Interviewer: A phenylalanine sits on one of the target's helices, among leucines and charged side chains. The target is an archaeal RelE/ParE family toxin from a type II toxin-antitoxin system, and the binder is a nanobody.

Target: MTFTVTLASQPRKFIKKLSEPNLARVFKKLDALSSNPLPKGAKIVEGRREKTYRVRAGDIRILYTVFWEEKVVLISIIDRRPTAYR

Starting nanobody: QVQLQESGGGLVAAGGSLRLSCAASGNVDSILITGWYRQAPGKERELVASINVEDVTFYADSVKGRFTISRDNAKNTVYLAMASLKPEDTAVYYCAARVLIPIGPDGWVRNPNPYWGQGTQVTVSS

Folding the sequences together gives this model.
Amino acid sequence: MTFTVTLASQPRKFIKKLSEPNLARVFKKLDALSSNPLPKGAKIVEGRREKTYRVRAGDIRILYTVFWEEKVVLISIIDRRPTAYR
Amino acid sequence: QVQLQESGGGLVAAGGSLRLSCAASGNVDSILITGWYRQAPGKERELVASINVEDVTFYADSVKGRFTISRDNAKNTVYLAMASLKPEDTAVYYCAARVLIPIGPDGWVRNPNPYWGQGTQVTVSS
């Protein structure tokens, strides 16, 4: 089963600022979601109106919703946790 | 669709210089990042350098200080300036681009595979 991975505005803006190797790491994770939107390590994010999952690419987290009938994974947030030395 | 055309390869003596060009055509506004990769005989293809739409660059350790990637937006062309060339730099050099494709006012899909050029041979003689 193959899903189309789509990006909302915030993830698009975030990805445009990335360079290698972080961009490749994110894309590899998105490719994996295209094949299996519920991989091992995916976690449910509580308190969201729509069922939202989270996976990580290193220190980058990726939040998404799965539209099973349409075979779409919508990436709603991509961000990085700040380091102690911002 | 995006098409990529490499040029500028050739035979050069060790210590010499070359500049590779990667001209993009088609839906060039969709390009997120352009990279140069190389593949020597019997080896895996490796990333050499990349430049994103905000001019953030990356260089492999093996080429830092010798290679420079740059972009000319007016010509939709990305360059790889290669200096102090070594026989170990001998390879086919490929240009590749990752794109984001709009699917509505606030939605984008990525192409899971990069677009690749056909490659240009760089040979550095002793």

How does the nanobody meet that ring?

Designer: Nothing here has been made or assayed, so all structures and binding effects are predictions. Numbering is sequential along each chain, not an antibody scheme. The ring is the target's F27, contacted by the binder's L32, R98 and R110. CDR3 also runs along the target's strand around L7, while CDR2 meets the stretch from K16 to P21.

Interviewer: What happens with V53Q in CDR2 and V109G in CDR3?

Designer: A large predicted loss against the starting design, our baseline. V53 rested against the target's K16 and V109 against its T6, but the variant has no reliable placement. Glycine may loosen CDR3, though the two effects can't be separated here.

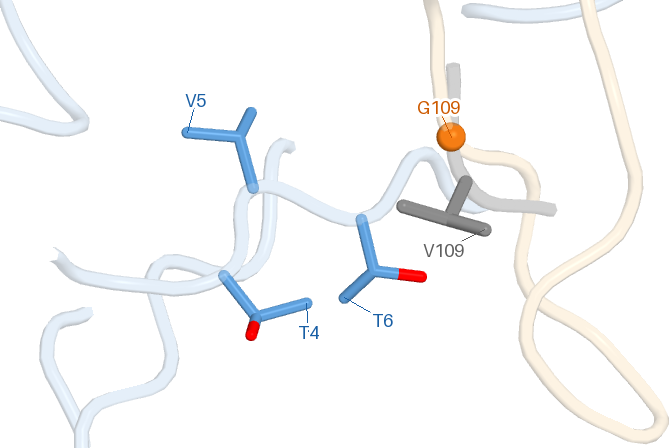
V109G near the target's T4, V5 and T6, with the old side chain gray, the new one orange and target residues blue. Throughout, dashed lines are the polar contacts of just the one model drawn; the text goes by what most predictions agree on, which may be fewer bonds.

Interviewer: And N52H with R110T?

Designer: That design is expected to be a weaker binder. N52 hydrogen-bonded to the target's backbone at K16 and L18, and histidine keeps only the K16 bond. T110 gains a backbone bond to the target's V5 but gives up L30 and D31, whose salt bridge passes to the binder's R98.

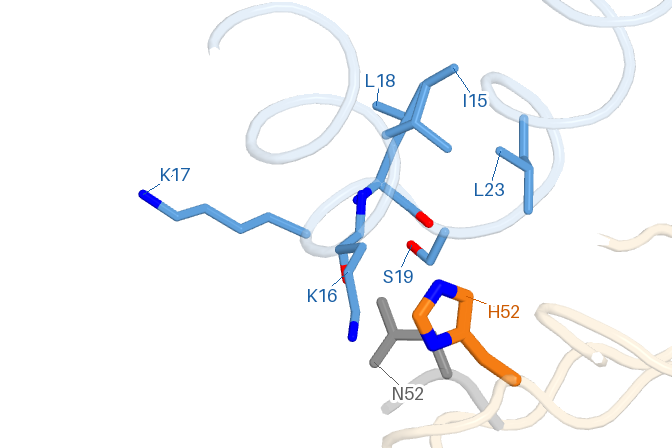
N52H beside the target's K16, K17, L18 and S19.

Interviewer: How about I33P in CDR1 with S50D?

Designer: By the model, it is far less likely to bind. I33 lay against the target's E20 and L23, and S50 grazed E20. No dependable pose emerges. Proline may distort the loop, and aspartate would put a negative charge beside that glutamate.

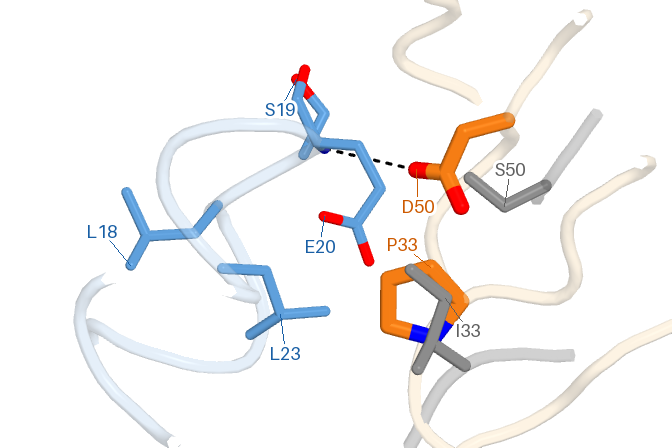
I33P and S50D near the target's S19, E20 and L23.

Interviewer: What do V56T and F58L do in CDR2?

Designer: They bring a predicted loss. V56 touched the target's S19, and F58 covered its E20 and P21. The new pose is uncertain, but aromatic rings stack well on proline, and leucine may be a poor substitute.

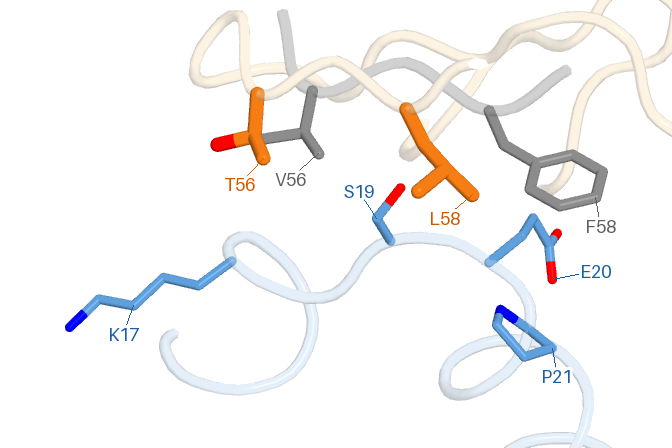
V56T and F58L by the target's S19, E20 and P21.

Interviewer: And F58I together with R98I in CDR3?

Designer: A much weaker binder is expected. The mutations remove the ring over the target's P21 and the long side chain against its F27. Short, branched isoleucine might reach neither well, though the complex is too uncertain to tell.

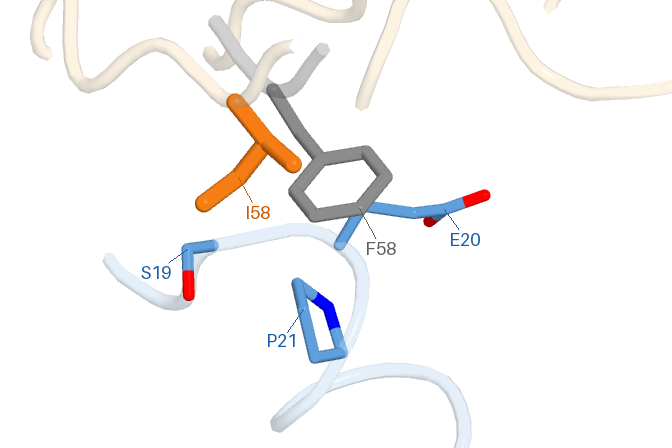
F58I with the target's S19, E20 and P21.

Interviewer: What about L32R in CDR1 and L100Y in CDR3?

Designer: The predicted loss is large, with no trustworthy pose. L32 sat among the target's I15, K16, L23 and F27, and L100 touched its L7. Both settings are mostly nonpolar, so a charge or a bulkier ring could be hard to accommodate.

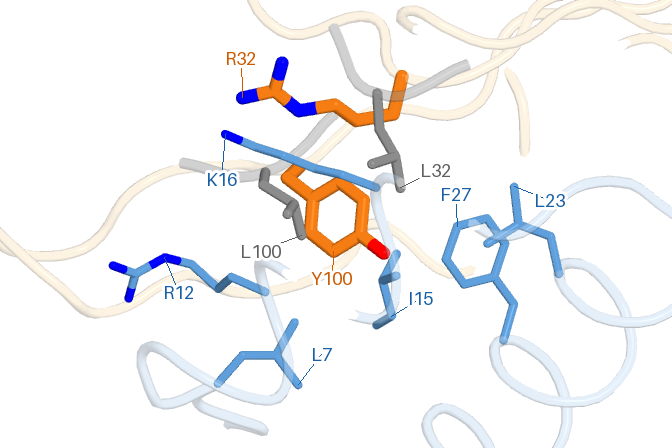
L32R and L100Y near the target's L7, I15, L23 and F27.

Interviewer: How do R98K and I103P fare, both in CDR3?

Designer: The model makes binding less likely. R98 leaned on the target's F27, whereas lysine forms a salt bridge with E20. P103 loses isoleucine's contact with the target's T6, and so does the neighboring V109. The new charge pair apparently doesn't repay the lost packing.

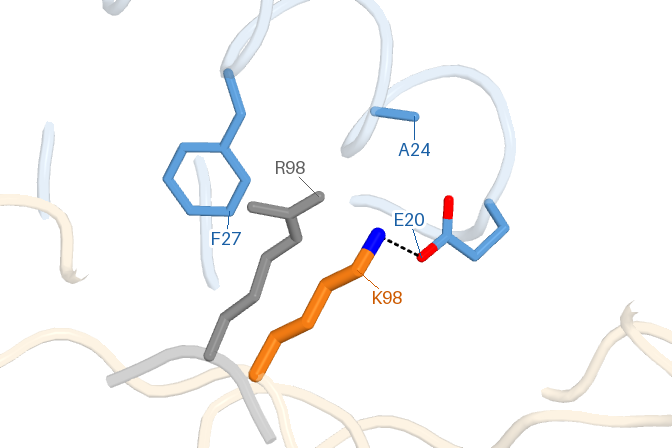
R98K among the target's E20, A24 and F27.

Interviewer: What comes of E54R in CDR2 with R110L?

Designer: A large predicted gain, and this becomes the baseline. Position 54 touches the target's K17 before and after. L110 gives up the salt bridge to D31 but still contacts F27, L30 and D31, and adds both packing and a backbone hydrogen bond at the target's V5. The binder's D106 also bonds to S9, and its P112 reaches D31. Leucine plausibly suits this greasy patch between strand and helix, although E54R may share the credit.

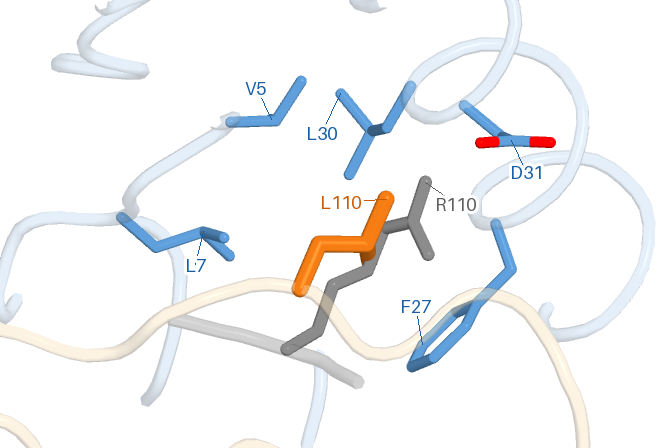
R110L among the target's V5, L7, F27, L30 and D31.

Interviewer: From there, D106N and L110Y?

Designer: This one is expected to bind more weakly. N106 keeps the hydrogen bond to the target's S9, and Y110 keeps leucine's contacts while adding a hydrogen bond to D31. However, the binder's I33 loses S19, and its R98 loses L23 and A24, so the cost may lie away from the mutations.

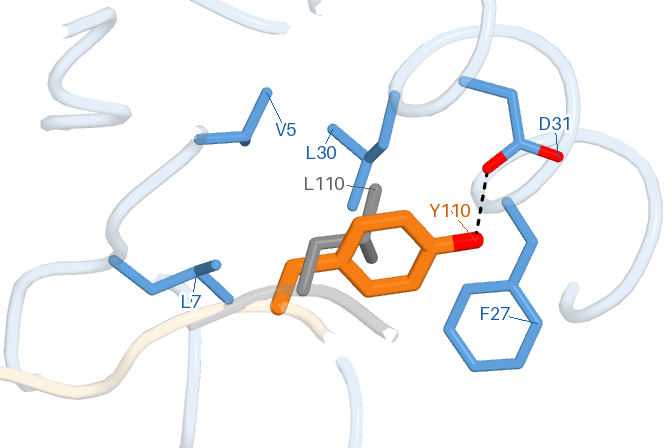
L110Y with the target's V5, F27, L30 and D31.

Interviewer: And R54S with L110V?

Designer: It is less likely to bind, by the model. S54 swaps contact with the target's K17 for a hydrogen bond to the K16 backbone. V110 stays bonded to V5 and picks up L7, but no longer reaches D31. Valine may be too short, or R54 may be missed.

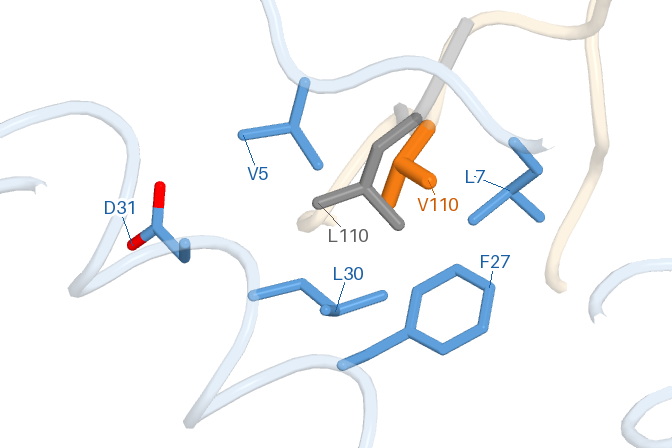
L110V with the target's V5, L7, F27, L30 and D31.

Interviewer: What about V53Q paired with L110W?

Designer: Predicted binding is essentially unchanged, and the baseline stays. Q53 lets go of the target's K16. W110 retains V5, F27 and L30 and hydrogen-bonds to D31, while the binder's I33 shifts toward F27. So a large ring can fit at 110, and V53Q is tolerable in this pairing.

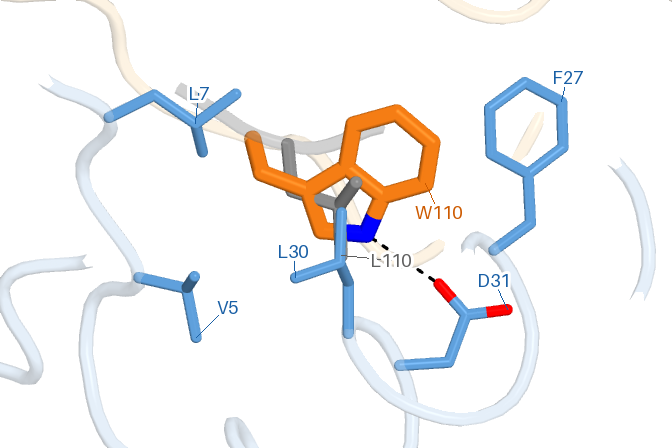
L110W against the target's V5, F27, L30 and D31.

Interviewer: How does L32Y with I103G turn out?

Designer: As a large predicted loss. L32 was nestled against the target's I15 and F27, while I103 only brushed T6. The variant can't be placed reliably. Tyrosine may crowd the helices, or glycine may slacken CDR3.

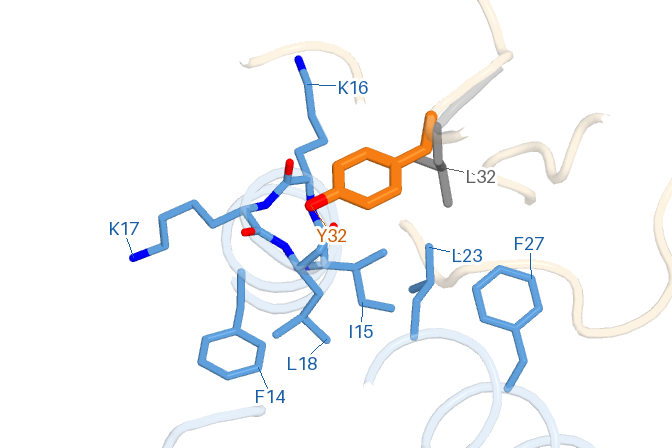
L32Y, laid onto the earlier design's pose, near the target's I15, L23 and F27.

Interviewer: And I33F with L110M?

Designer: Expect a far weaker binder. M110 reproduces leucine's contacts, but F33 leaves the target's S19 and E20, keeping L23 and reaching F27. The binder's R98 loses its salt bridge to E20 and its contacts with L23 and A24. That suggests the ring at 33 disturbs its neighbor.

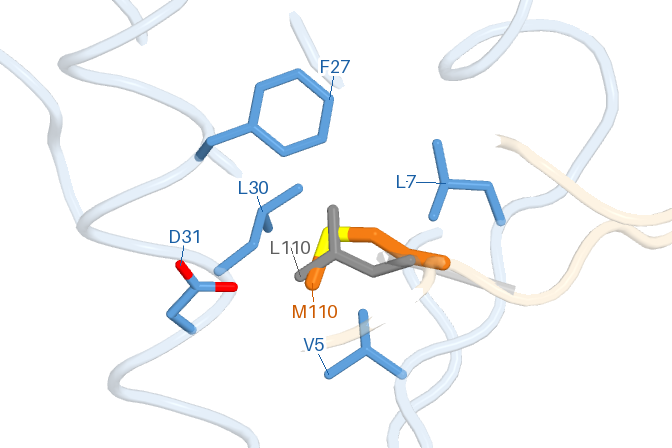
L110M beside the target's V5, F27, L30 and D31.

Interviewer: What of I33T and F58W?

Designer: Binding becomes much less likely in the model. T33 keeps only the target's L23, dropping S19 and E20. W58 covers E20 and P21 more fully than phenylalanine did, yet the binder's L110 slips off D31. Threonine may be too polar here, or tryptophan may tilt the binder.

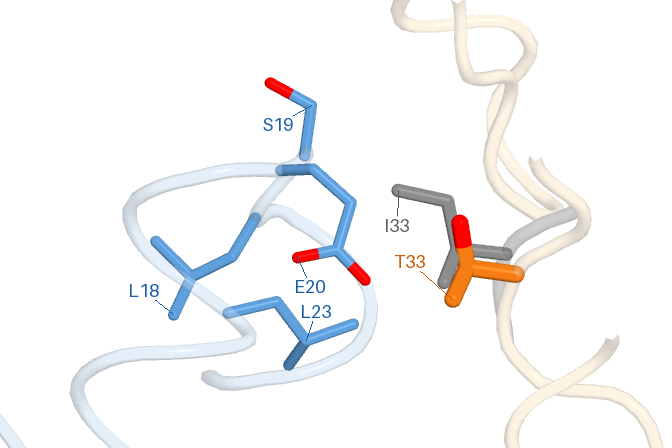
I33T near the target's S19, E20 and L23.

Interviewer: And I33V with V99T in CDR3?

Designer: The pair gives a predicted gain, and both carry forward. V33 holds the target's S19, E20 and L23 as isoleucine did, and position 99 only skims F27 either way. The binder's S50 now hydrogen-bonds to S19 and the E20 backbone, and framework residue L47 meets P21. A smaller side chain that stays nonpolar may let that loop settle closer.

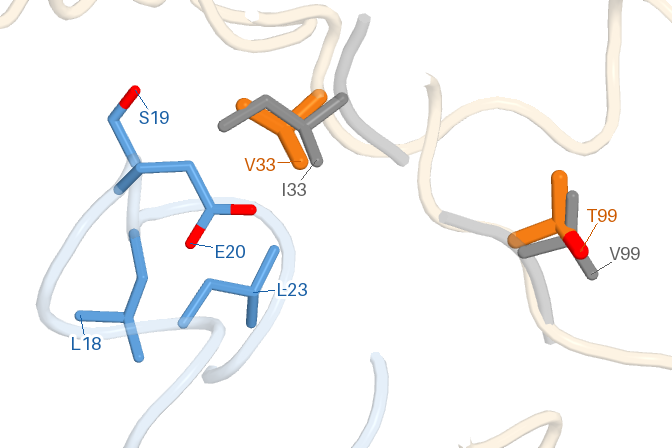
I33V and V99T, with the target's L18, S19, E20 and L23.

Interviewer: What do N111R and P112G do in CDR3?

Designer: They cause a large predicted loss. Position 111 hardly meets the target's F27 before or after. P112 rested on the target's D31, which glycine merely grazes, and the binder's L100 loses F27. Proline's rigidity may have been holding the loop in shape.

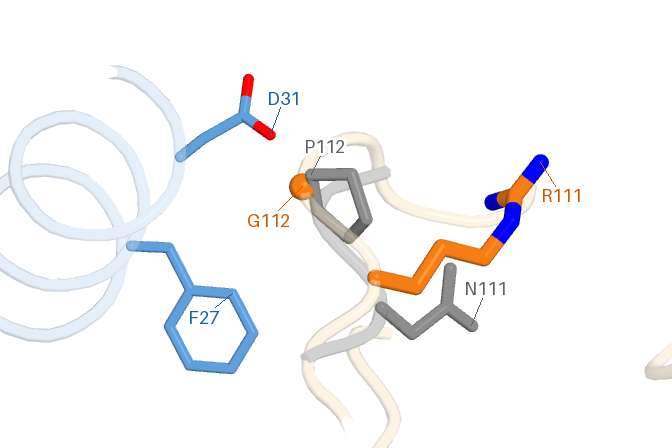
N111R and P112G near the target's F27 and D31.

Interviewer: How about L32I with V109G?

Designer: The design is expected to be a weaker binder. I32 keeps the target's F27 but trades I15 for L23. G109 loses valine's contact with T4, and the binder's V56 comes away from S19. Both designs containing V109G fall behind, though each has another mutation.

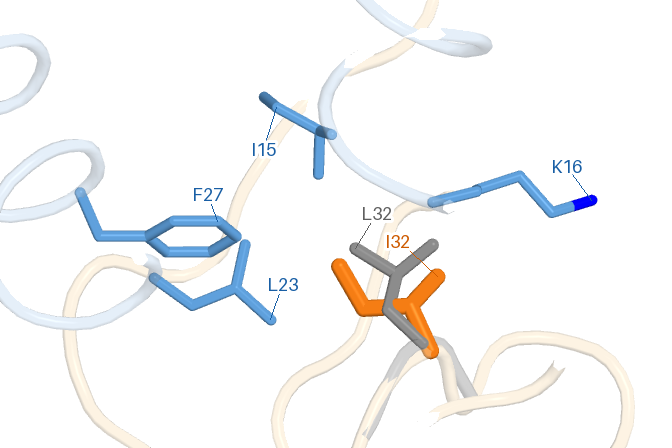
L32I among the target's I15, K16, L23 and F27.

Interviewer: And I101D with G107T, both in CDR3?

Designer: That design is more likely to bind, by the model, and becomes the baseline. G107 just brushed the target's L7, whereas threonine lies against T6, and its branched side chain suits a strand. Position 101 has no lasting target contact as either residue, so the contacts don't reveal its share.

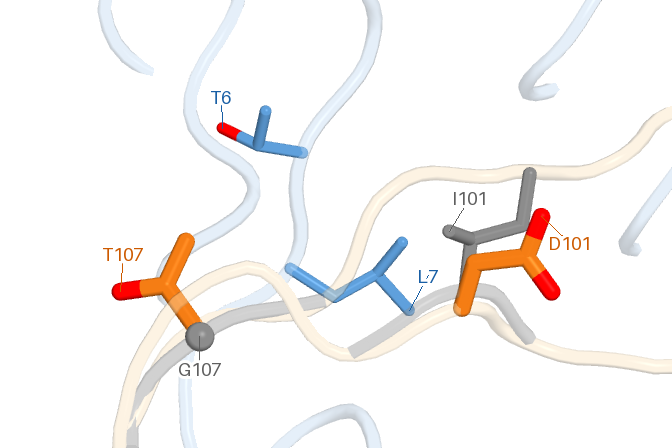
G107T and I101D, with the target's T6 and L7.

Interviewer: Which design is best overall?

Designer: That last one, carrying I33V, E54R, V99T, I101D, G107T and R110L. It is expected to be a much stronger binder than the start, and its modelled interface is confident.

Final nanobody: QVQLQESGGGLVAAGGSLRLSCAASGNVDSILVTGWYRQAPGKERELVASINVRDVTFYADSVKGRFTISRDNAKNTVYLAMASLKPEDTAVYYCAARTLDPIGPDTWVLNPNPYWGQGTQVTVSS

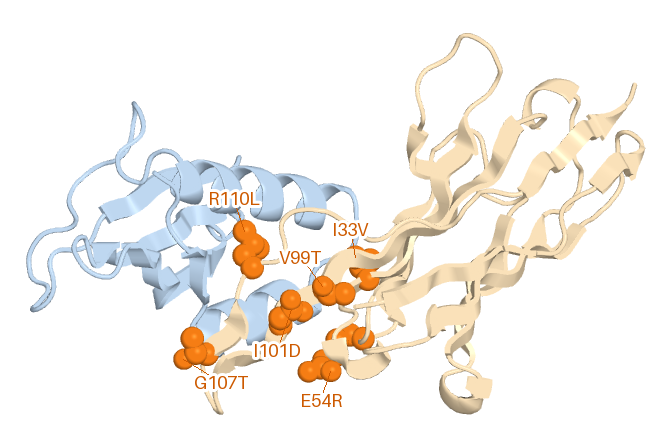
The final complex, with the target pale blue, the binder pale orange and side chains that differ from the start as orange spheres.

Interviewer: So what does this target want from a binder?

Designer: The predictions favor nonpolar cover around the target's F27, supplied by the binder's L32, L100 and L110 and the long side chain of R98, which also pairs with the target's E20. They favor a CDR3 that lies along the target's strand, with backbone bonds from W108 to L7 and from L110 to V5. The branched T107 and V109 support that stretch, and P112 rests on the target's D31. Leucine at 110 appears in the best design, though tryptophan seems tolerated.

At the target's K16 to P21, they favor a small nonpolar binder residue at 33, compact hydrogen bonders such as S50 and N52, and phenylalanine at 58.

They disfavor designs with glycine at binder positions 109 or 112, replacements for L32 or R98, a ring or polar group at 33, or an acid facing the target's E20. Mutations came in pairs, so each of these assignments is an inference.